The target was a bacterial protein containing a DUF2203 domain, a family of unknown function. Its binding site combined helical surfaces with neighbouring loops, and the binder was a nanobody. All structures and binding effects here were computed rather than measured, and they may be mistaken.

Target sequence: METQVKYFTVAEANRTLPLVKRIVRDIINTAYEIRSKSDLLGGHYHGNPDILKMSSQINEYIKELEEIGCLYKDWNFQIGLVDFPALINDKEVYLCWRSDEKEIKFYHELTNGYSDRKPIPPEYL

Starting nanobody: QVQLQESGGGLVQAGGSLRLSCAASGNIDRREIMGWYRQAPGKEREFVAGIDRDGDTKYADSVKGRFTISRDNAKNTVYLQMNSLKPEDTAVYYCAVIPLNLRILGNEPDYWGQGTQVTVSS

Co-folded model of the target and the binder:
């Protein structure tokens, strides 16, 4: 399904961040609950209705981020990574936020990821 | 249920290249990752590379810089380009789909392709 791309300024992204933080917290807490439930089941998680329900909840939280215009990028649901589409030097980029960071200070090119991120130039802050 | 078919394995000399393919039939959820695992004789199966539907990739440290994973969403097919092959890369390579709950739990996938043998001679 194709979504329309919203470009954030850095100021808009940081103003949106309190909402994004709450959604990411819900994702991470739900992932923790999935791990805790699996441990209680002795690793026998297949078909468990509570784990299936919590997985569906995470999918809905990710959809909420997509509706805001953000992308959830954390593969293992441990810390939380969110990309915000933006323009820097008239080039499409992602503003990059990790959930342990107070504000958005980094970006990366569309073909790169978290490990290749760069500081946002001051003129865009 | 998704069915997976690997191809492209074979015998190659050290320093050589191979390209593995994995065709998936069936519906793959957008949040699921397709990836490659390998198992060398006498060792446990290990993660090699993964790619999500958006094209984001992850690699095991032992293959980073030498292997490249890619996908064709229209064909539901994933490729593993293996360059600068070493004898240590000798293994059966398995294609897998990693659903969201397994991404969270960190467990190995429940079902795999048949595997394709890669043998790198010194």
């Amino acid at each position: 399904m194709e979504t329309q791309v919203k470009y954030f300024t850095v100021a808009e992204a940081n103003r949106t961040l309190p909402l994004v933080k709450r959604i990411v917290r819900d994702i991470i807490n739900t992932a923790y609950e999935i791990r805790s439930k699996s441990d209680l089941l002795g690793g026998h998680y297949h078909g468990n209705p509570d784990i299936l329900k919590m997985s569906s909840q995470i999918n809905e939280y990710i959809k909420e981020l997509e509706e805001i215009g953000c992308l959830y990028k954390d593969w293992n649901f441990q810390i939380g990574l969110v990309d915000f589409p933006a323009l820097i030097n008239d080039k499409e980029v992602y503003l990059c936020w990790r959930s342990d960071e107070k504000e958005i200070k980094f970006y990366h090119e569309l073909t790169n990821g978290y490990s290749d991120r760069k500081p946002i130039p001051p003129e865009y802050l | 249920q998704v069915q997976l078919q690997e191809s492209g394995g074979g015998l190659v000399q050290a320093g050589g290249s191979l390209r593995l393919s994995c065709a998936a039939s069936g519906n793959i959820d957008r949040r699921e990752i397709m990836g490659w695992y390998r198992q060398a004789p006498g060792k446990e199966r290990e993660f090699v590379a993964g790619i999500d539907r958006d094209g984001d990739t992850k690699y095991a440290d032992s293959v980073k810089g030498r292997f490249t994973i890619s996908r064709d969403n229209a064909k539901n097919t994933v490729y593993l380009q293996m360059n600068s092959l070493k004898p240590e890369d000798t293994a059966v390579y398995y294609c897998a789909v990693i659903p969201l709950n397994l991404r969270i739990l960190g467990n190995e996938p429940d079902y795999w392709g048949q595997g394709t043998q890669v043998t790198v001679s010194s």

Numbering runs sequentially along each chain rather than following an antibody scheme, and mutations always refer to the binder. At the start, the binder's CDR1 reached target Ile62, Glu66 and Trp75, while CDR2 met target Lys73 and Trp75. CDR3 spread from the target's helices to its loop residues Tyr45, His46, Trp75 and Phe77.

## Mutant 1: I33F, D54Y, L105I

Where I33F, D54Y and L105I were made, predicted affinity was preserved. Binder Phe33 lay against target Trp75 as isoleucine had, and Tyr54 gained a hydrogen bond to target Glu66. However, binder Ile105 no longer reached target Arg35, and binder Arg31 lost its salt bridge to Glu66. Gains and losses may have cancelled, and the starting design remained the running best.

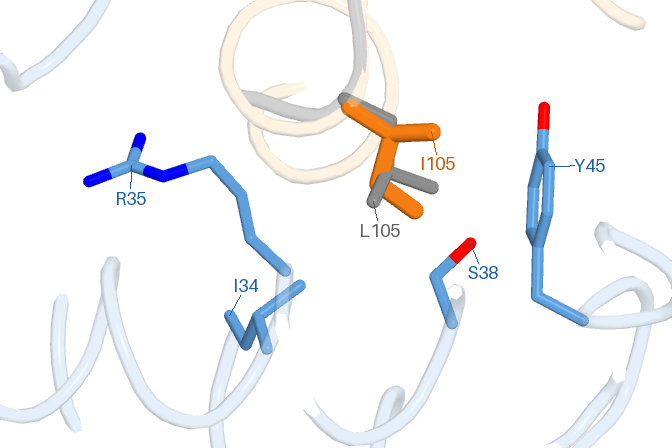
L105I beside target Ile34, Arg35, Ser38 and Tyr45, with the old side chain gray, the new one orange and target residues blue. Only one of the repeated predictions is pictured each time, with dashes for its possible hydrogen bonds; the description keeps to bonds found in a majority of the models.

## Mutant 2: D52F, K58N

The D52F, K58N variant was predicted to be far less able to bind. In CDR2, Asp52 had grazed target Lys73 and Trp75, and Lys58 had rested on Trp75. The mutant had no reliable bound structure, though replacing a small acid with a bulky ring near a lysine was a plausible liability.

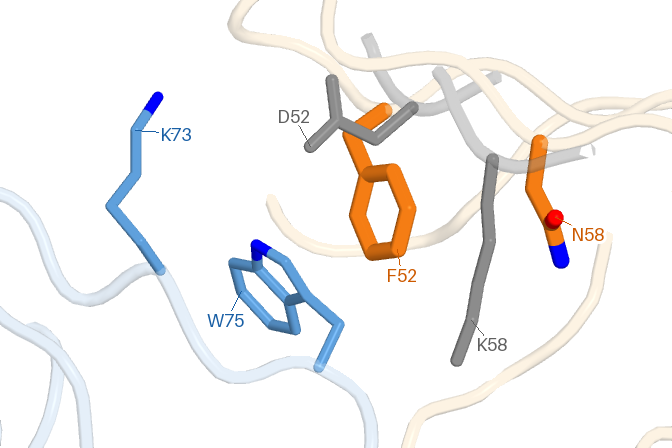
D52F and K58N near target Lys73 and Trp75.

## Mutant 3: L102W

Put simply, L102W made the binder stick far less tightly in the model. Leu102 in CDR3 had leaned on target Tyr45. With tryptophan, no convincing arrangement emerged, suggesting that this spot could not accommodate the larger ring system.

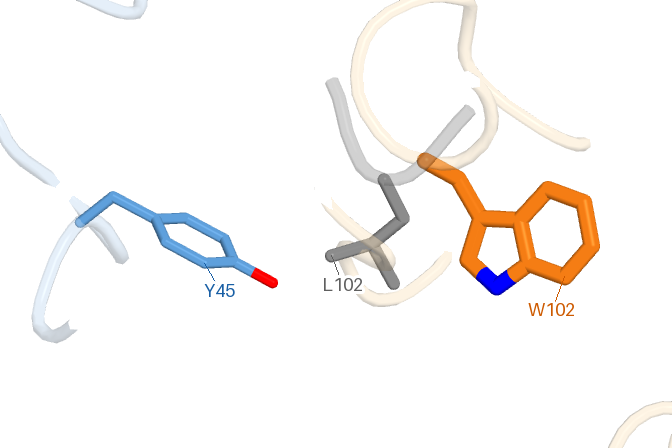
L102W beside target Tyr45.

## Mutant 4: R31L, G50F, I104L

With R31L, G50F and I104L, computed binding came out much weaker than for the running best. The mutations removed the charge paired with target Glu66, added bulk near target Trp75, and reshaped a side chain nestled among target Ala31, Ile34, Arg35 and Phe77. The binder could not be placed confidently, and any of the three might have been responsible.

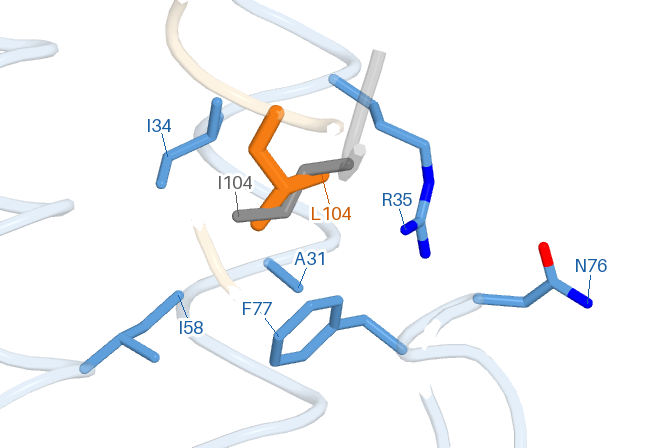
I104L among target Ala31, Ile34, Arg35 and Phe77.

## Mutant 5: R31Y, L105F

Where R31Y and L105F were made, predicted affinity fell sharply, and no dependable complex was obtained. Tyrosine could not reproduce the salt bridge from binder Arg31 to target Glu66. Phenylalanine may also have crowded the space Leu105 had filled between target Ile34, Arg35, Ser38 and Tyr45.

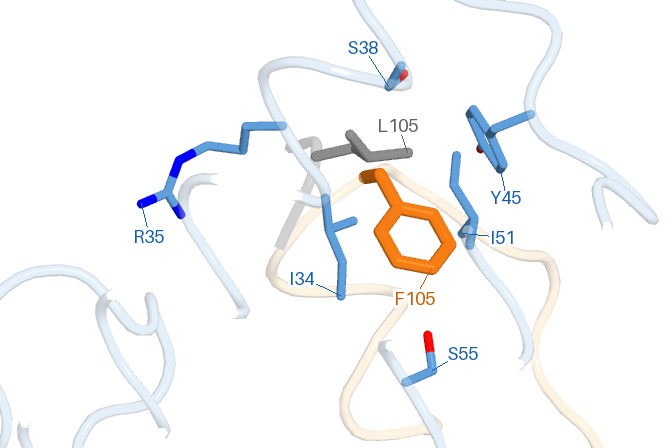
L105F near target Ile34, Arg35, Ser38 and Tyr45.

## Mutant 6: R103M

The R103M variant was expected to be about as able to bind as the running best. Binder Arg103 had covered target Trp75 and Phe77 and hydrogen-bonded to the Trp75 backbone, whereas methionine only brushed Trp75. The binder shifted, and its Asp52 gained a salt bridge to target Lys73, perhaps compensating. The starting design was retained.

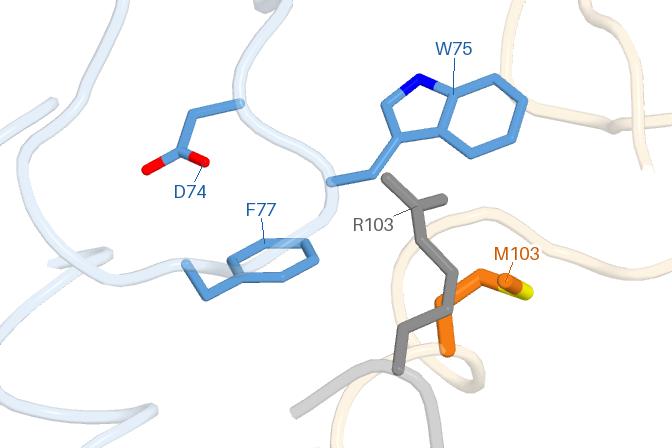
R103M beside target Asp74, Trp75 and Phe77.

## Mutant 7: I51M, K58F, I104W

Together, I51M, K58F and I104W made the binder stick far less tightly in the prediction. Binder positions 51 and 58 had bordered target Trp75, while Ile104 had sat between a target helix and Phe77. Tryptophan may have overfilled that recess, but without a trustworthy structure the cause stayed uncertain.

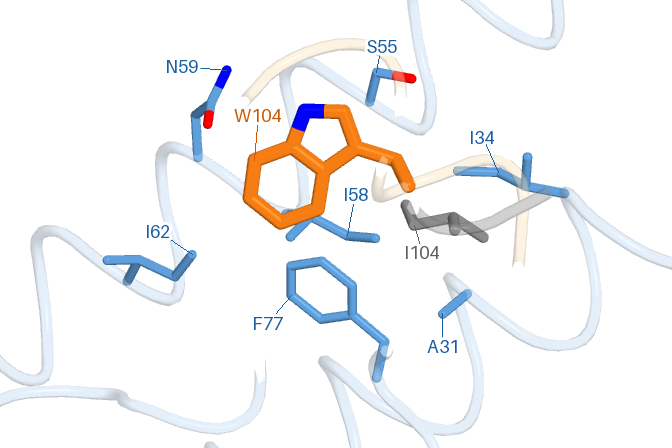
I104W near target Ala31, Ile34, Ile58 and Phe77.

## Mutant 8: N101Y, R103M, G106R

With N101Y, R103M and G106R, modelled binding came out stronger than for the running best. Binder Asn101 had scarcely met the target, but tyrosine laid its broad ring against target Ser55 and Asn59. Met103 only skimmed target Trp75, and Arg106 lightly touched target Asn76, where glycine had made no steady contact. R103M alone had been neutral, so the other mutations probably contributed, though neither was isolated. All three were carried forward.

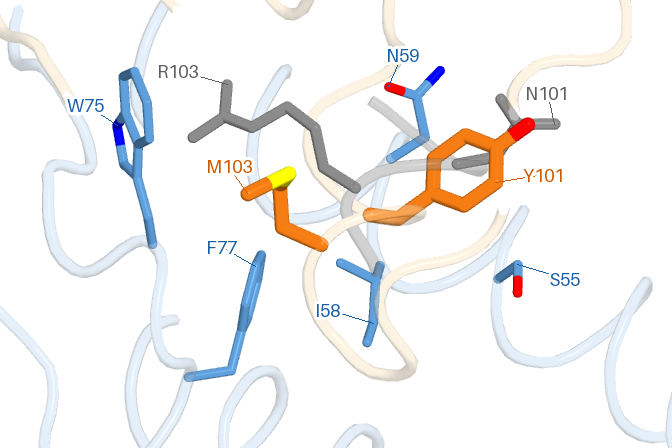
N101Y and R103M near target Ser55, Asn59, Trp75 and Phe77, with the old binder overlaid on the new pose.

## Mutant 9: R31E, I33M

Where R31E and I33M were made, predicted affinity dropped. Binder Arg31 had engaged target Asn59, Ile62 and Lys63 and paired with Glu66. Glutamate, which would repel Glu66, kept only Asn59. Met33 also lost isoleucine's hold on target Trp75, and the binder moved. Either loss could have mattered.

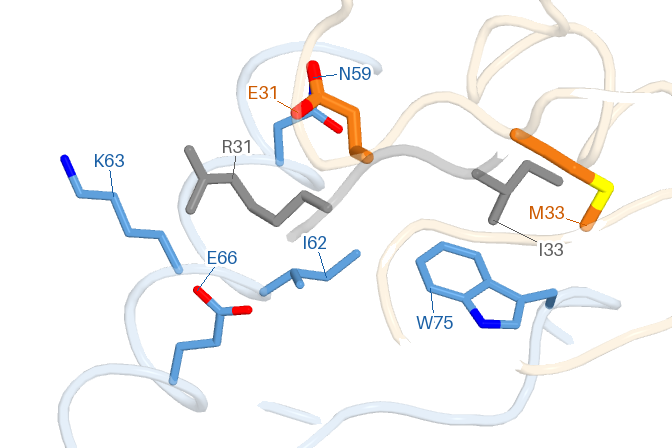
R31E and I33M near target Asn59, Ile62, Glu66 and Trp75.

## Mutant 10: K58N, I104V

The K58N, I104V variant was predicted to be better able to bind. Binder Asn58 preserved lysine's contact with target Trp75 and its hydrogen bond to Asn76. The shorter Val104 kept target Ala31, Ile34 and Phe77 but released Arg35. These contacts did not readily explain the gain. The pair became part of the running best, and the tolerance of K58N here cast suspicion on D52F in mutant 2.

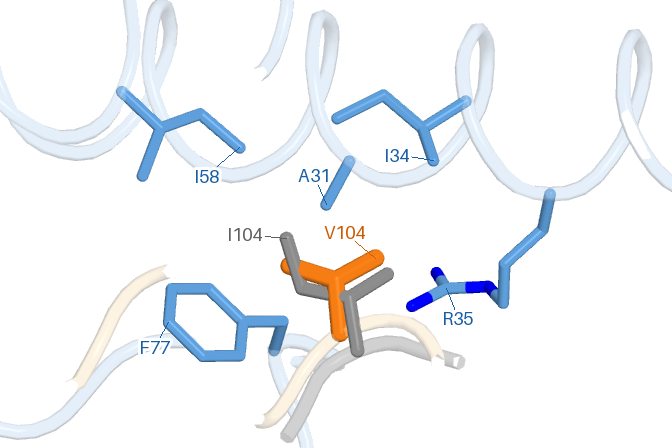
I104V among target Ala31, Ile34, Arg35 and Phe77.

## Mutant 11: I33K

On its own, I33K made the binder stick far less tightly in the model. Lysine still touched target Trp75, but the binder shifted and its Arg31 left target Ile62. A charged, flexible chain probably suited this spot less well than compact, nonpolar isoleucine, so keeping a contact did not guarantee keeping its value.

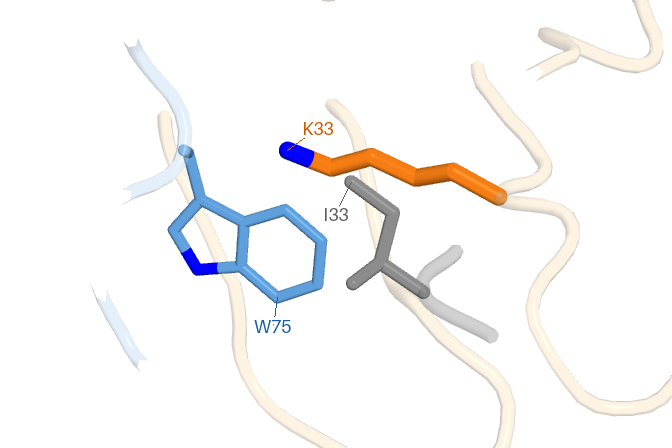
I33K against target Trp75.

## Mutant 12: I33T, D54G

With I33T and D54G, computed binding came out weaker than for the running best. The smaller, more polar Thr33 had no steady target contact. Binder Asp54 had formed a salt bridge with target Lys73 and a hydrogen bond with Tyr94, and glycine could supply neither. The binder repositioned, plausibly because two supports had gone at once.

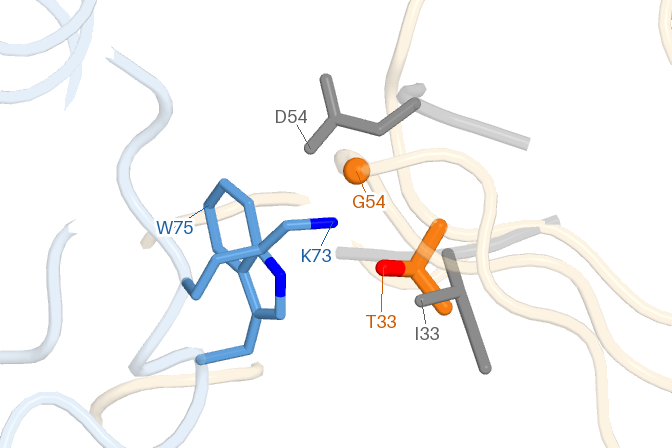
D54G and I33T near target Lys73 and Trp75, with the old binder overlaid on the new pose.

## Mutant 13: D52T, L100Q

Where D52T and L100Q were made, predicted affinity plunged. Binder Thr52 stayed against target Trp75 but lacked aspartate's salt bridge to Lys73. In CDR3, Gln100 kept target Ile62 and gave up leucine's contact with Trp75, hydrogen-bonding to the backbone of target Tyr72. That bond apparently could not repay the lost charge pairing and nonpolar contact.

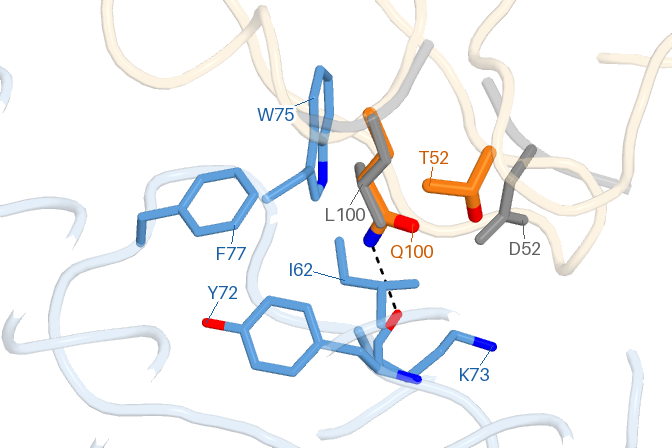
L100Q and D52T near target Ile62, Tyr72, Lys73 and Trp75.

## Mutant 14: I33V, G50P, L105W

The I33V, G50P, L105W variant was expected to be much less able to bind, and it yielded no credible complex. Valine shortened a side chain resting on target Trp75, and proline constrained the backbone nearby. Tryptophan may have crowded Leu105's niche beside target Ile34 and Tyr45, as suspected for phenylalanine, but neither ring was tested alone.

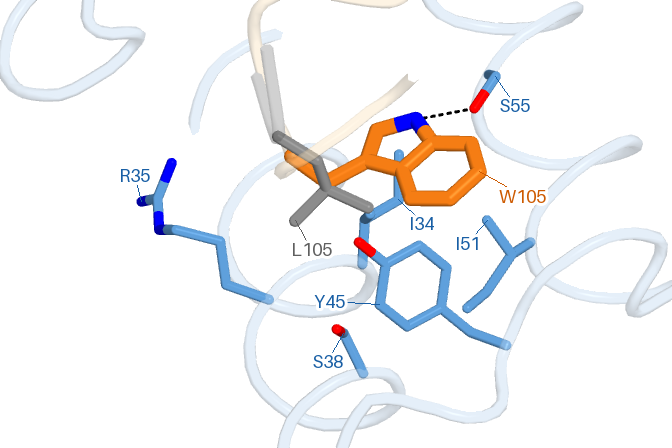
L105W near target Ile34, Arg35, Ser38 and Tyr45.

## Mutant 15: L100A

Put simply, L100A made the binder stick less tightly in the prediction. Leucine had spanned target Ile62 and Trp75, whereas alanine reached only Trp75. This single change suggested that binder position 100 needed enough nonpolar bulk to fill the space there.

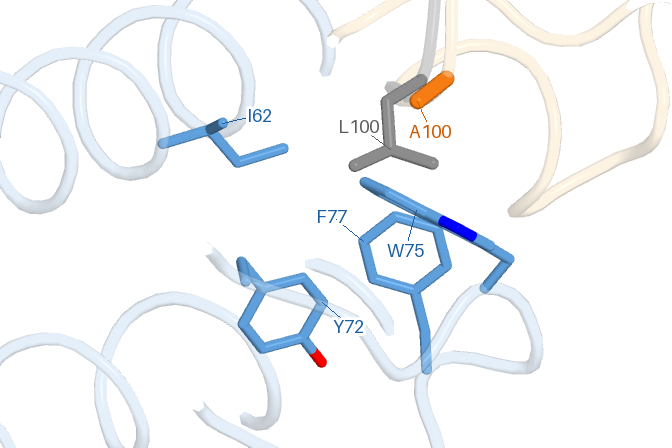
L100A near target Ile62, Tyr72, Trp75 and Phe77.

## Mutant 16: R31K, D54T, R106K

With R31K, D54T and R106K, modelled binding came out weaker than for the running best. Despite its positive charge, binder Lys31 lost the bridge to target Glu66 and merely grazed Asn59. Thr54 surrendered the bonds to target Lys73 and Tyr94, and in the shifted complex binder Asp52 lost Lys73 too. Closer contact between binder Lys106 and target Asn76 apparently did not compensate.

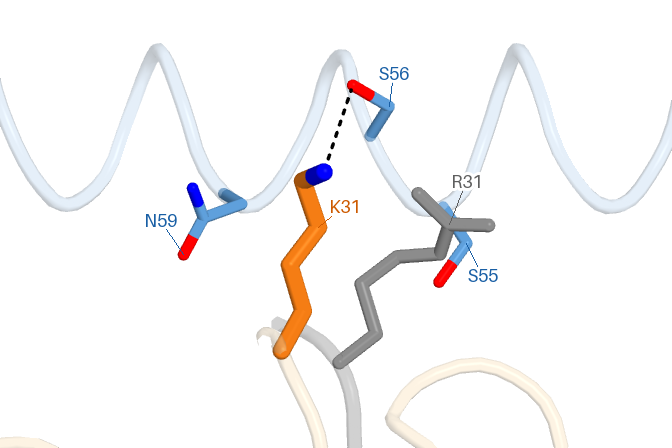
R31K near target Ser55, Ser56 and Asn59, with the old binder overlaid on the new pose.

## Mutant 17: Y101N, V104I

Where Y101N and V104I restored two starting residues, predicted affinity declined. Binder Asn101 hydrogen-bonded to target Ser55 but lost tyrosine's contact with Asn59, while Ile104 added target Ile58 to valine's partners. The new contacts thus brought no net benefit. Tyr101, Val104 or both seemed to fit better, though their effects could not be separated.

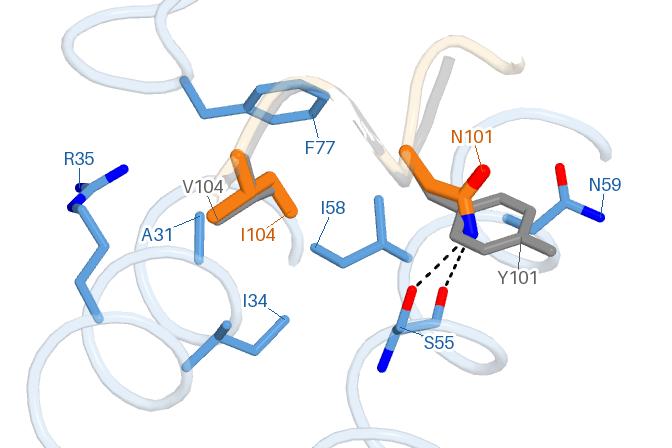
V104I and Y101N near target Ile34, Ser55, Ile58, Asn59 and Phe77.

## Mutant 18: L100F

The L100F variant was predicted to be better able to bind. Leucine had touched target Ile62 and Trp75. Phenylalanine left Ile62 and settled against target Tyr72, Lys73, Asp74, Trp75 and Phe77, while binder Met103 also gained Phe77. The flat ring probably complemented this aromatic loop, outweighing a lost hydrogen bond between binder Asn58 and target Asn76. The mutation was kept.

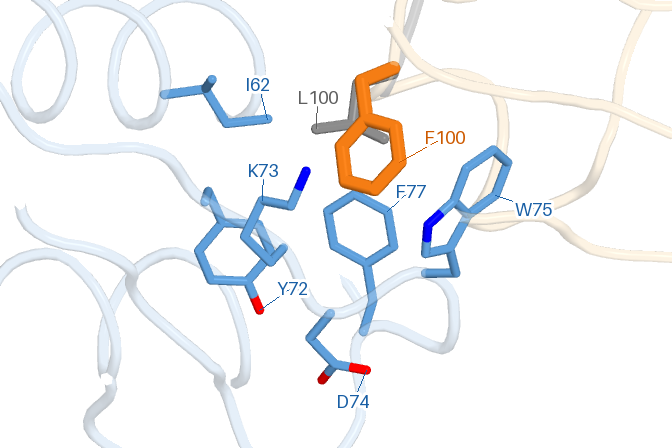
L100F among target Ile62, Tyr72, Lys73, Asp74, Trp75 and Phe77.

## The final design and its target

Mutant 18 was the best design overall, carrying K58N, L100F, N101Y, R103M, I104V and G106R. Its interface was modelled with confidence, and its predicted binding was far stronger than that of the starting design.

Final nanobody: QVQLQESGGGLVQAGGSLRLSCAASGNIDRREIMGWYRQAPGKEREFVAGIDRDGDTNYADSVKGRFTISRDNAKNTVYLQMNSLKPEDTAVYYCAVIPFYLMVLRNEPDYWGQGTQVTVSS

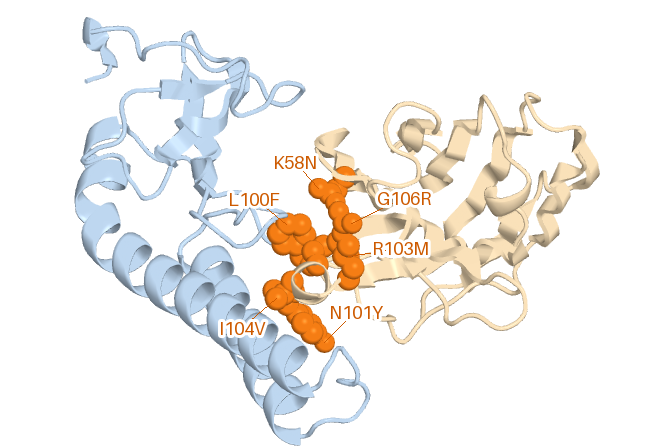
The final complex, with the target pale blue, the binder pale orange and side chains that differ from the start as orange spheres.

The predictions favored a binder that surrounded target Trp75 and its loop, with phenylalanine at position 100 and a nonpolar residue such as isoleucine at 33. Against the target's helices, they favored tyrosine at binder position 101 and modest aliphatic side chains, valine at 104 and leucine at 105. Around this core, the preferred designs paired binder Arg31 with target Glu66, and binder Asp52, Asp54 and Asp56 with target Lys73.

The clearest changes to avoid, each tested alone, were lysine at binder position 33, alanine at 100 and tryptophan at 102. Large rings at 104 or 105, and replacements for Arg31 or Asp52, also fared poorly in the predictions, although always alongside other mutations.